The target was a DUF2490 domain-containing protein from Croceicoccus mobilis.

Target sequence: MAGGFLLDPQTPVSVALTTRFREASSGKDQTLLRASTQRVLTRNVSTGLLLSYNRTSGSYEARPWQQFAVRWHGVVLRTQMEERLIEGADRAELRIRPRIQYGTRVARLYVVSSAEWTYRIQSHQRGDDSDPAYWRVSTSVSKPLWNGFEGAAGYMVMYRPRHGEPDRISHIPQITISRRF

Starting nanobody, numbered sequentially along the chain: QVQLVESGGGLVQAGGSLRLSCAASGRPLYSLNMGWFRQAQGKEREFVATIDYNGDDTYYTNSVKGRFTISRDDATNTVYLQMNSLKPEDTAIYYCAARDLNLFRPYDPYDRYNYWGQGTQVTVSS

All structures and effects on binding described here were computed, and none was tested by experiment.

The first trial changed Tyr107 to Ile in the binder's third complementarity-determining loop (CDR3). The tyrosine had no assignable partners, because the starting design could not be placed reliably on the target. Computed binding stayed about level. The variant was no easier to place, and the starting design remained the incumbent, the best design so far and the basis for the next replacement.

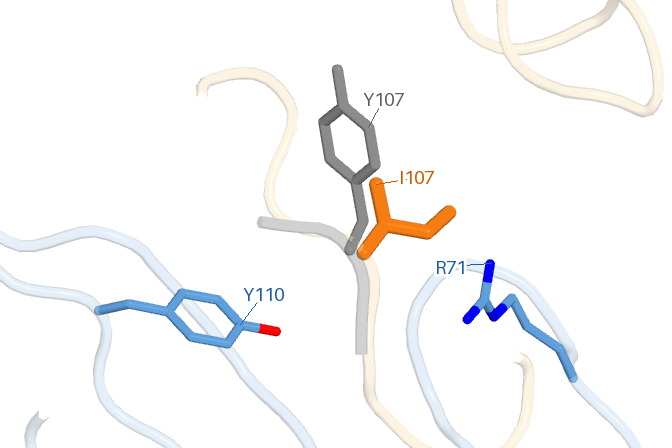
Binder Tyr107 to Ile, with the old side chain in gray, the new one in orange, and target Arg71 and Tyr110 in blue. Here and below, any dashes link polar atoms that lie close in one sampled model; the text goes by what most predictions agree on, which may be fewer bonds.

The second trial changed Phe104 to Ser, at another CDR3 position whose contacts were undefined. The variant was predicted to bind better and became the incumbent. It adopted a definite position on the target, with Ser104 just grazing target Val112. So faint a contact hardly explained the gain; more plausibly, removing the bulky ring let the loop settle against the surface.

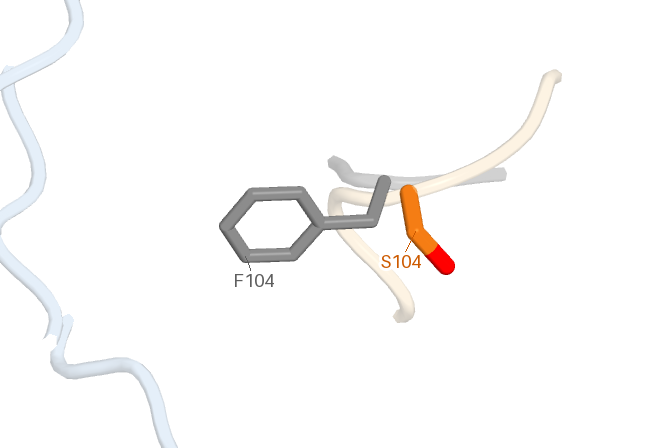
Binder Phe104 to Ser, with the earlier binder superimposed on the new pose.

In the third trial, Leu101 to Thr altered a CDR3 residue that lay against target Val40 and formed a backbone hydrogen bond with target Arg180. The predicted effect was neutral, and the leucine was retained. Threonine kept the Val40 contact but lost the hydrogen bond. Elsewhere, binder Val2 gained a backbone hydrogen bond to target Gln10, and binder Leu103 met target Asn44 and Val45, which may have offset the loss.

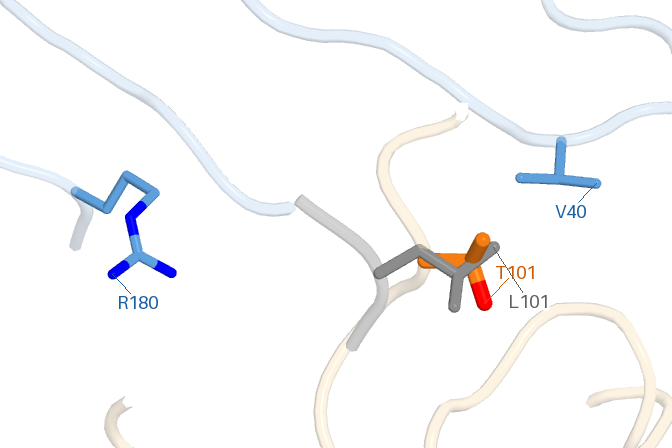
Binder Leu101 to Thr, shown with target Val40 and Arg180.

The fourth trial changed binder Arg105 to Gly in CDR3. The arginine had formed a salt bridge with target Glu150 and had both packed against and hydrogen-bonded to target Tyr110. Computed binding went down sharply, and the binder no longer had a dependable placement. Glycine offers neither charge nor a side chain to pack, and its flexibility may also have loosened the loop.

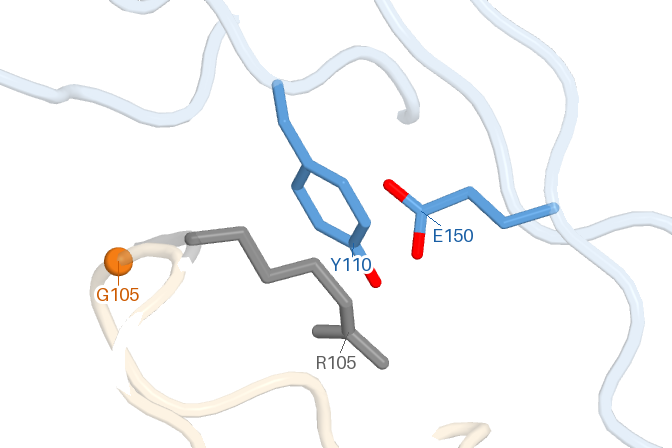
Binder Arg105 to Gly, with the variant superimposed on the earlier pose beside target Tyr110 and Glu150.

Next came Asn102 to Tyr, at a CDR3 position that rested on target Arg180. This design ranked worse. The tyrosine lay instead against target Pro12 and Gln38 and made a backbone hydrogen bond to target Arg71. The larger residue apparently needed different surroundings, and its new partners did not seem to compensate for the arrangement it gave up.

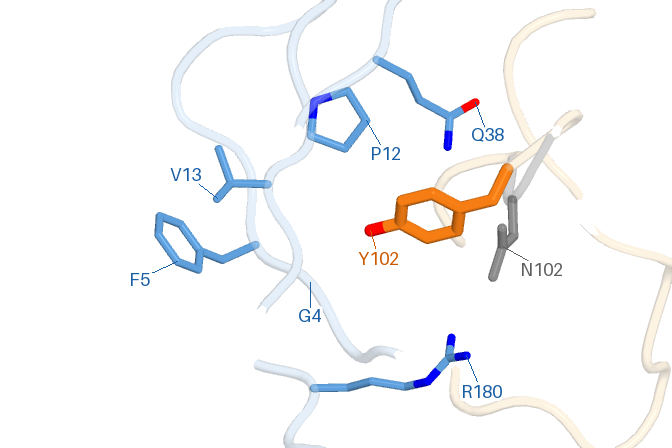
Binder Asn102 to Tyr, with the earlier binder superimposed on the new pose near target Pro12, Gln38 and Arg180.

The sixth trial, Leu101 to Tyr, again replaced the binder residue that touched target Val40 and bonded through its backbone to target Arg180. The variant was predicted to bind worse. Its position was too uncertain for contacts to be assigned, but a long, rigid phenol may have fitted poorly where leucine and the smaller threonine had both been accommodated.

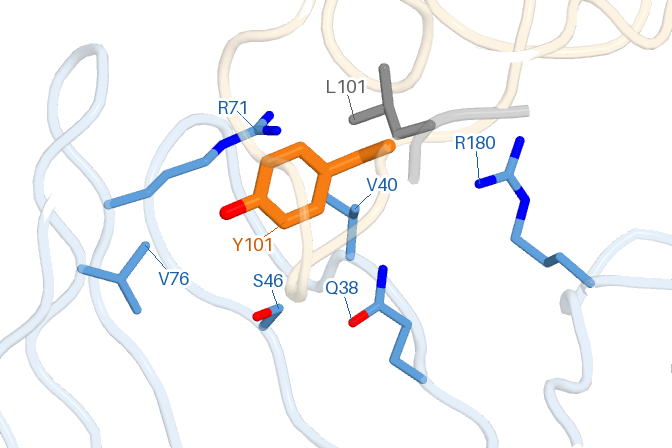
Binder Leu101 to Tyr, shown with target residues including Gln38, Val40, Arg71 and Arg180.

In CDR1, the seventh trial changed Arg27 to Tyr, where the arginine had leaned on target Gln10. The predicted effect was negative, and no reliable binding geometry emerged. A flexible, positively charged side chain may have suited this target loop better than an aromatic ring, although the original contact said little about why.

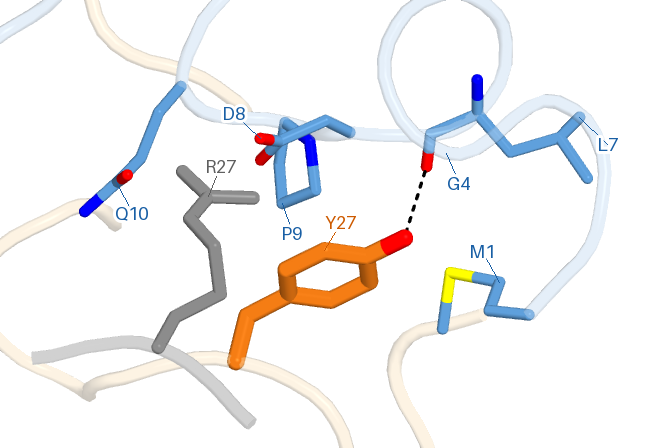
Binder Arg27 to Tyr, shown with target residues including Asp8, Pro9 and Gln10.

The eighth trial changed Tyr107 to Lys in CDR3. In the incumbent, this tyrosine only brushed target Arg105. The design ranked far worse and could not be placed with confidence. The slight original contact did not account for so large a loss. Lysine may have been repelled by the target arginine, or the tyrosine may have supported the shape of its own loop.

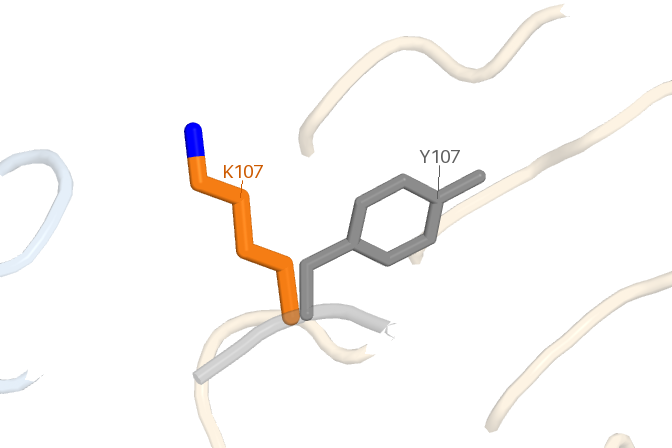
Binder Tyr107 to Lys in close-up.

Pro106 to Met followed, replacing a CDR3 proline that sat against Gly103, Thr104 and Tyr110 on the target's strands. Computed binding fell steeply, leaving no trustworthy model of the complex. Proline restricts the backbone while presenting a compact nonpolar ring, and the long, mobile methionine probably sacrificed both the loop's shape and its close fit.

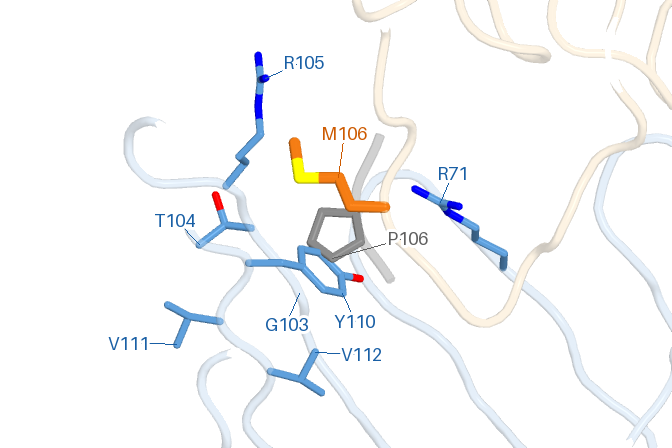
Binder Pro106 to Met, shown with target residues including Gly103, Thr104, Tyr110 and Val112.

The tenth trial changed binder Arg105 to Asn, at the position that engaged target Tyr110 and Glu150. Like the glycine variant, this one was predicted to bind far worse and lacked a settled orientation. Asparagine can form hydrogen bonds but is short and uncharged. Together, the two replacements suggested that polarity was insufficient here, and that arginine's reach and positive charge mattered.

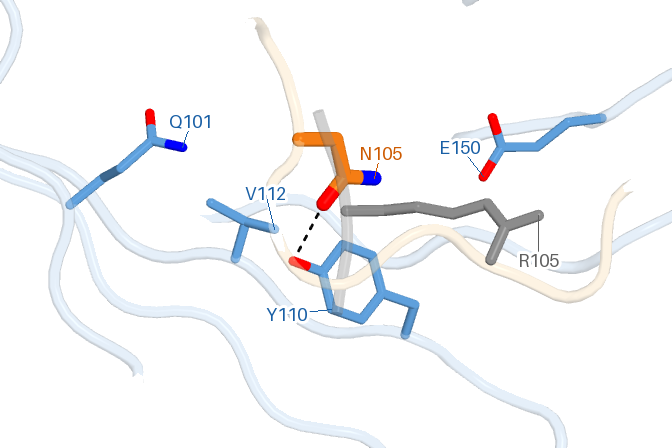
Binder Arg105 to Asn, shown with target Gln101, Tyr110, Val112 and Glu150.

The eleventh trial, Leu101 to Ile, put an isomer in place of the CDR3 leucine beside target Val40 and Arg180. Computed binding went down, and the binder's placement became uncertain. Hydrophobicity alone therefore seemed insufficient. Branching near the backbone could not be the whole explanation either, since threonine shares it; the combination of that branch with greater bulk may have been the difficulty.

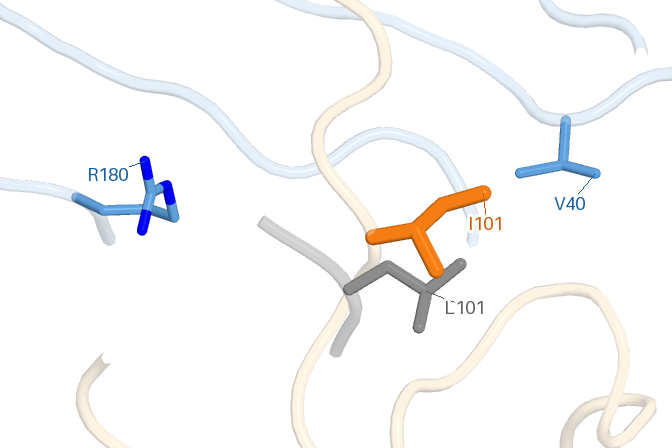
Binder Leu101 to Ile, shown with target Val40 and Arg180.

The twelfth trial changed Tyr30 to Trp in CDR1, where the tyrosine lay across target Val40, Thr42 and Arg43. The ranking was essentially unchanged, so the incumbent stood. Tryptophan retained only Val40 as a partner. However, binder Tyr53 and Asn102 gained hydrogen bonds to target Asn44 and Gln38, respectively, and binder Leu103 reached target Asn44, perhaps balancing a poorer fit of the larger ring.

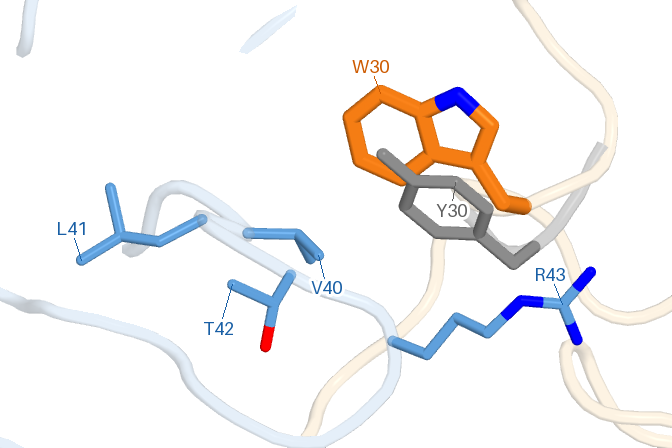
Binder Tyr30 to Trp, shown with target Val40, Leu41, Thr42 and Arg43.

The thirteenth trial, Tyr30 to Phe, removed only the hydroxyl from the same ring over target Val40, Thr42 and Arg43. The predicted effect was positive, and Phe30 joined Ser104 in the incumbent. Phenylalanine preserved those contacts and added target Leu41. Without a polar group to accommodate, or the width of tryptophan, the ring probably sat more snugly on this partly hydrophobic strand.

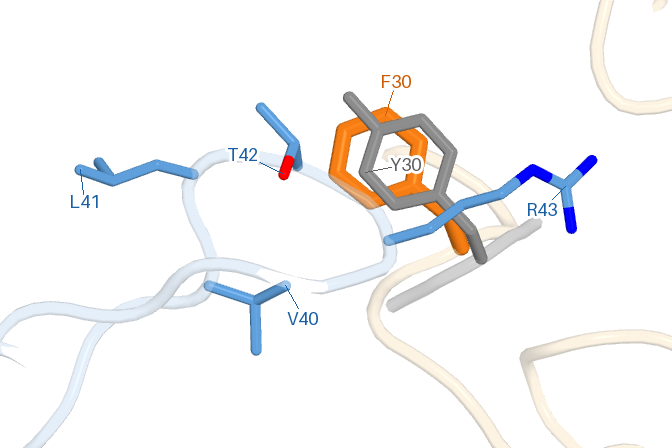
Binder Tyr30 to Phe, shown with target Val40, Leu41, Thr42 and Arg43.

Arg27 to Asp then reversed the charge of the CDR1 residue resting on target Gln10. The variant ranked worse. Aspartate scarcely reached Gln10, and the binder shifted. Its Leu101 and Leu103 gained backbone hydrogen bonds to target Gln38, but its Tyr53 lost a hydrogen bond to target Arg71 and its Asn102 left target Arg180. As tyrosine had also been unfavorable, arginine's length or charge may have helped to hold this edge of the interface.

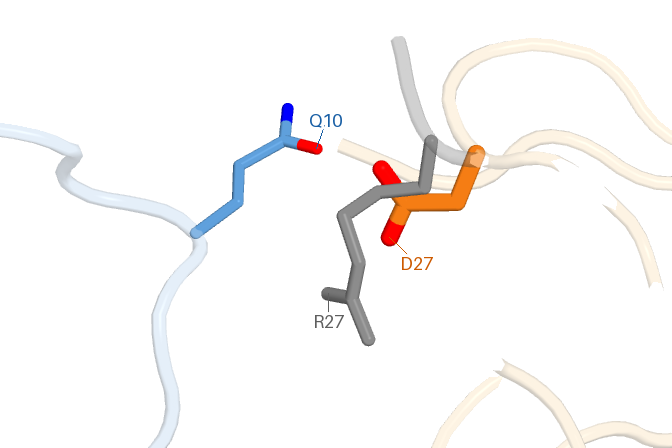
Binder Arg27 to Asp, shown with target Gln10.

The fifteenth trial changed Asp108 to Trp in CDR3. The aspartate had nestled among target Arg105, Arg108 and Tyr110, forming a salt bridge with Arg108 and a hydrogen bond with Tyr110. The predicted effect was strongly negative, and no credible placement remained. A small acid complemented this basic patch, whereas a bulky, neutral indole presumably crowded it while forfeiting the charge pairing.

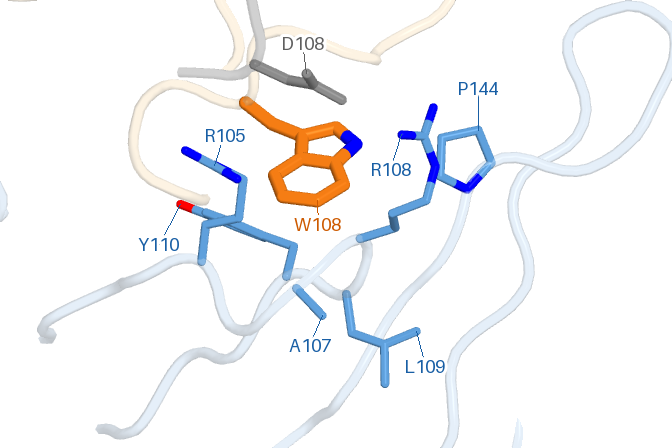
Binder Asp108 to Trp, shown with target residues including Arg105, Arg108 and Tyr110.

In the sixteenth trial, Arg99 to Lys altered a CDR3 residue with no persistent target contact. Computed binding went up, and the replacement was carried forward. Lysine had no stable target partner either, so its effect was probably indirect, perhaps through loop conformation. Binder Tyr53 moved from target Arg43 and Arg71 to Val40, binder Asp57 gained a hydrogen bond to target His73, and binder Leu103 came against target Arg39.

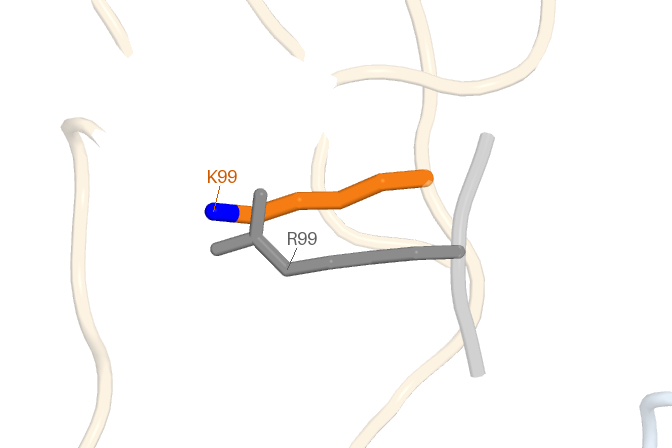
Binder Arg99 to Lys in close-up.

The seventeenth trial applied Asp108 to Trp to the new incumbent. Here the binder's aspartate formed its salt bridge with target Arg105, while still touching and hydrogen-bonding to target Tyr110. Once more the variant was predicted to bind far worse, with no well-defined complex. The result in both backgrounds supported a need for a small acidic residue, whichever target arginine served as its partner.

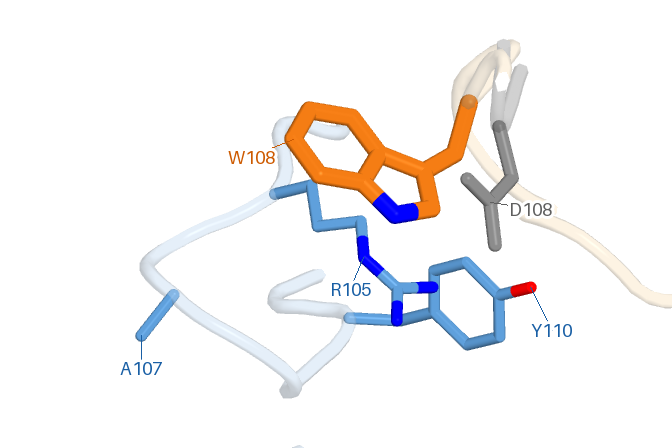
Binder Asp108 to Trp, shown with target Arg105, Ala107 and Tyr110.

The eighteenth trial, Ser104 to Phe, restored the original CDR3 residue where serine now hydrogen-bonded to target Gln38. The design ranked worse, and serine was kept. Phenylalanine lay against target Ala69, Val76 and Arg78, with a backbone hydrogen bond to target Gln101. The binder shifted, and its Tyr53, Asn54 and Asp57 lost their respective contacts with target Val40, Arg43 and His73. Although other contacts formed, the ring seemed to find room only at the expense of the wider interface.

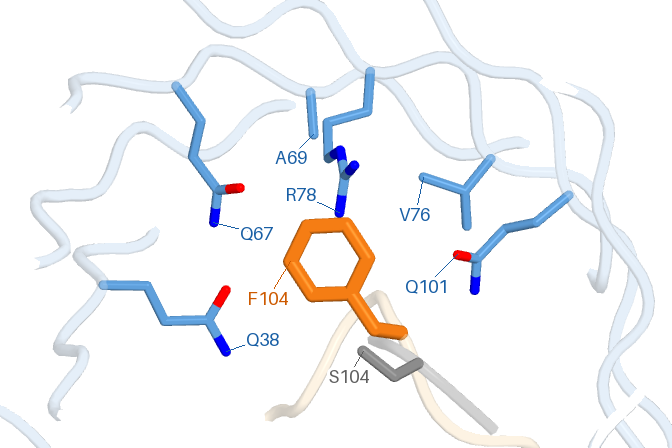
Binder Ser104 to Phe, with the earlier binder superimposed on the new pose near target Gln38, Ala69, Val76, Arg78 and Gln101.

The best design overall combined Phe104 to Ser, Tyr30 to Phe and Arg99 to Lys. It was predicted to bind far better than the starting nanobody, although its interface was modeled with only moderate confidence.

Final sequence: QVQLVESGGGLVQAGGSLRLSCAASGRPLFSLNMGWFRQAQGKEREFVATIDYNGDDTYYTNSVKGRFTISRDDATNTVYLQMNSLKPEDTAIYYCAAKDLNLSRPYDPYDRYNYWGQGTQVTVSS

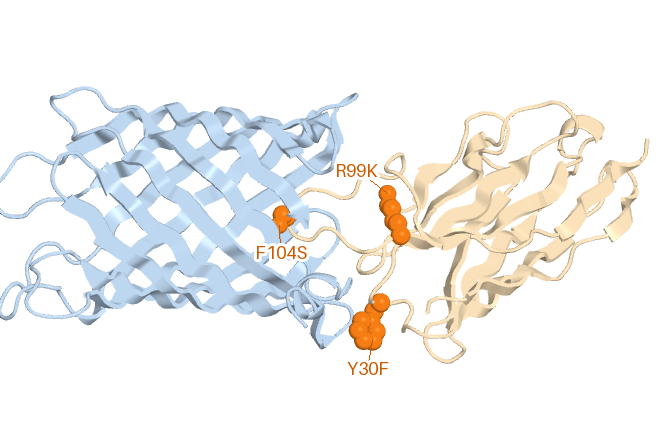
The whole final complex, with the target in pale blue, the binder in pale orange, and side chains that differ from the start as orange spheres.

The predictions favored a binder whose CDR3 matched the target's strands in both charge and shape. This meant a long, basic arginine at binder position 105 for target Glu150 and Tyr110, a compact proline at 106 against target Gly103, Thr104, Tyr110 and Val112, and a small acid at 108 for target Arg105 and Tyr110. Earlier in the loop, leucine at 101 suited target Val40, with threonine tolerated, and a small polar serine at 104 suited target Gln38. Lysine was preferred to arginine at 99 despite making no steady contact. In CDR1, the models favored phenylalanine at 30, over the target stretch from Val40 to Arg43, and arginine at 27, beside target Gln10.

Other modeled contacts were never probed by replacement. Binder Leu103 lay among target Gln38, Arg39, Val40 and Arg71. In CDR2, Tyr53 met target Val40, Asn54 met target Arg43, Asn44 and Arg71, and Asp57 met target His73, while binder Asp56 and framework Asp74 paired with target Arg43.

The predictions weighed most heavily against giving up the binder's Arg105, Pro106 or Asp108, and against lysine at 107. They also disfavored the aromatic rings tried at 101, 102 and 104, isoleucine at 101, and tyrosine or aspartate at 27. On this target, they favored preserving the CDR3 charge pairs and fitting side chains closely over adding bulk.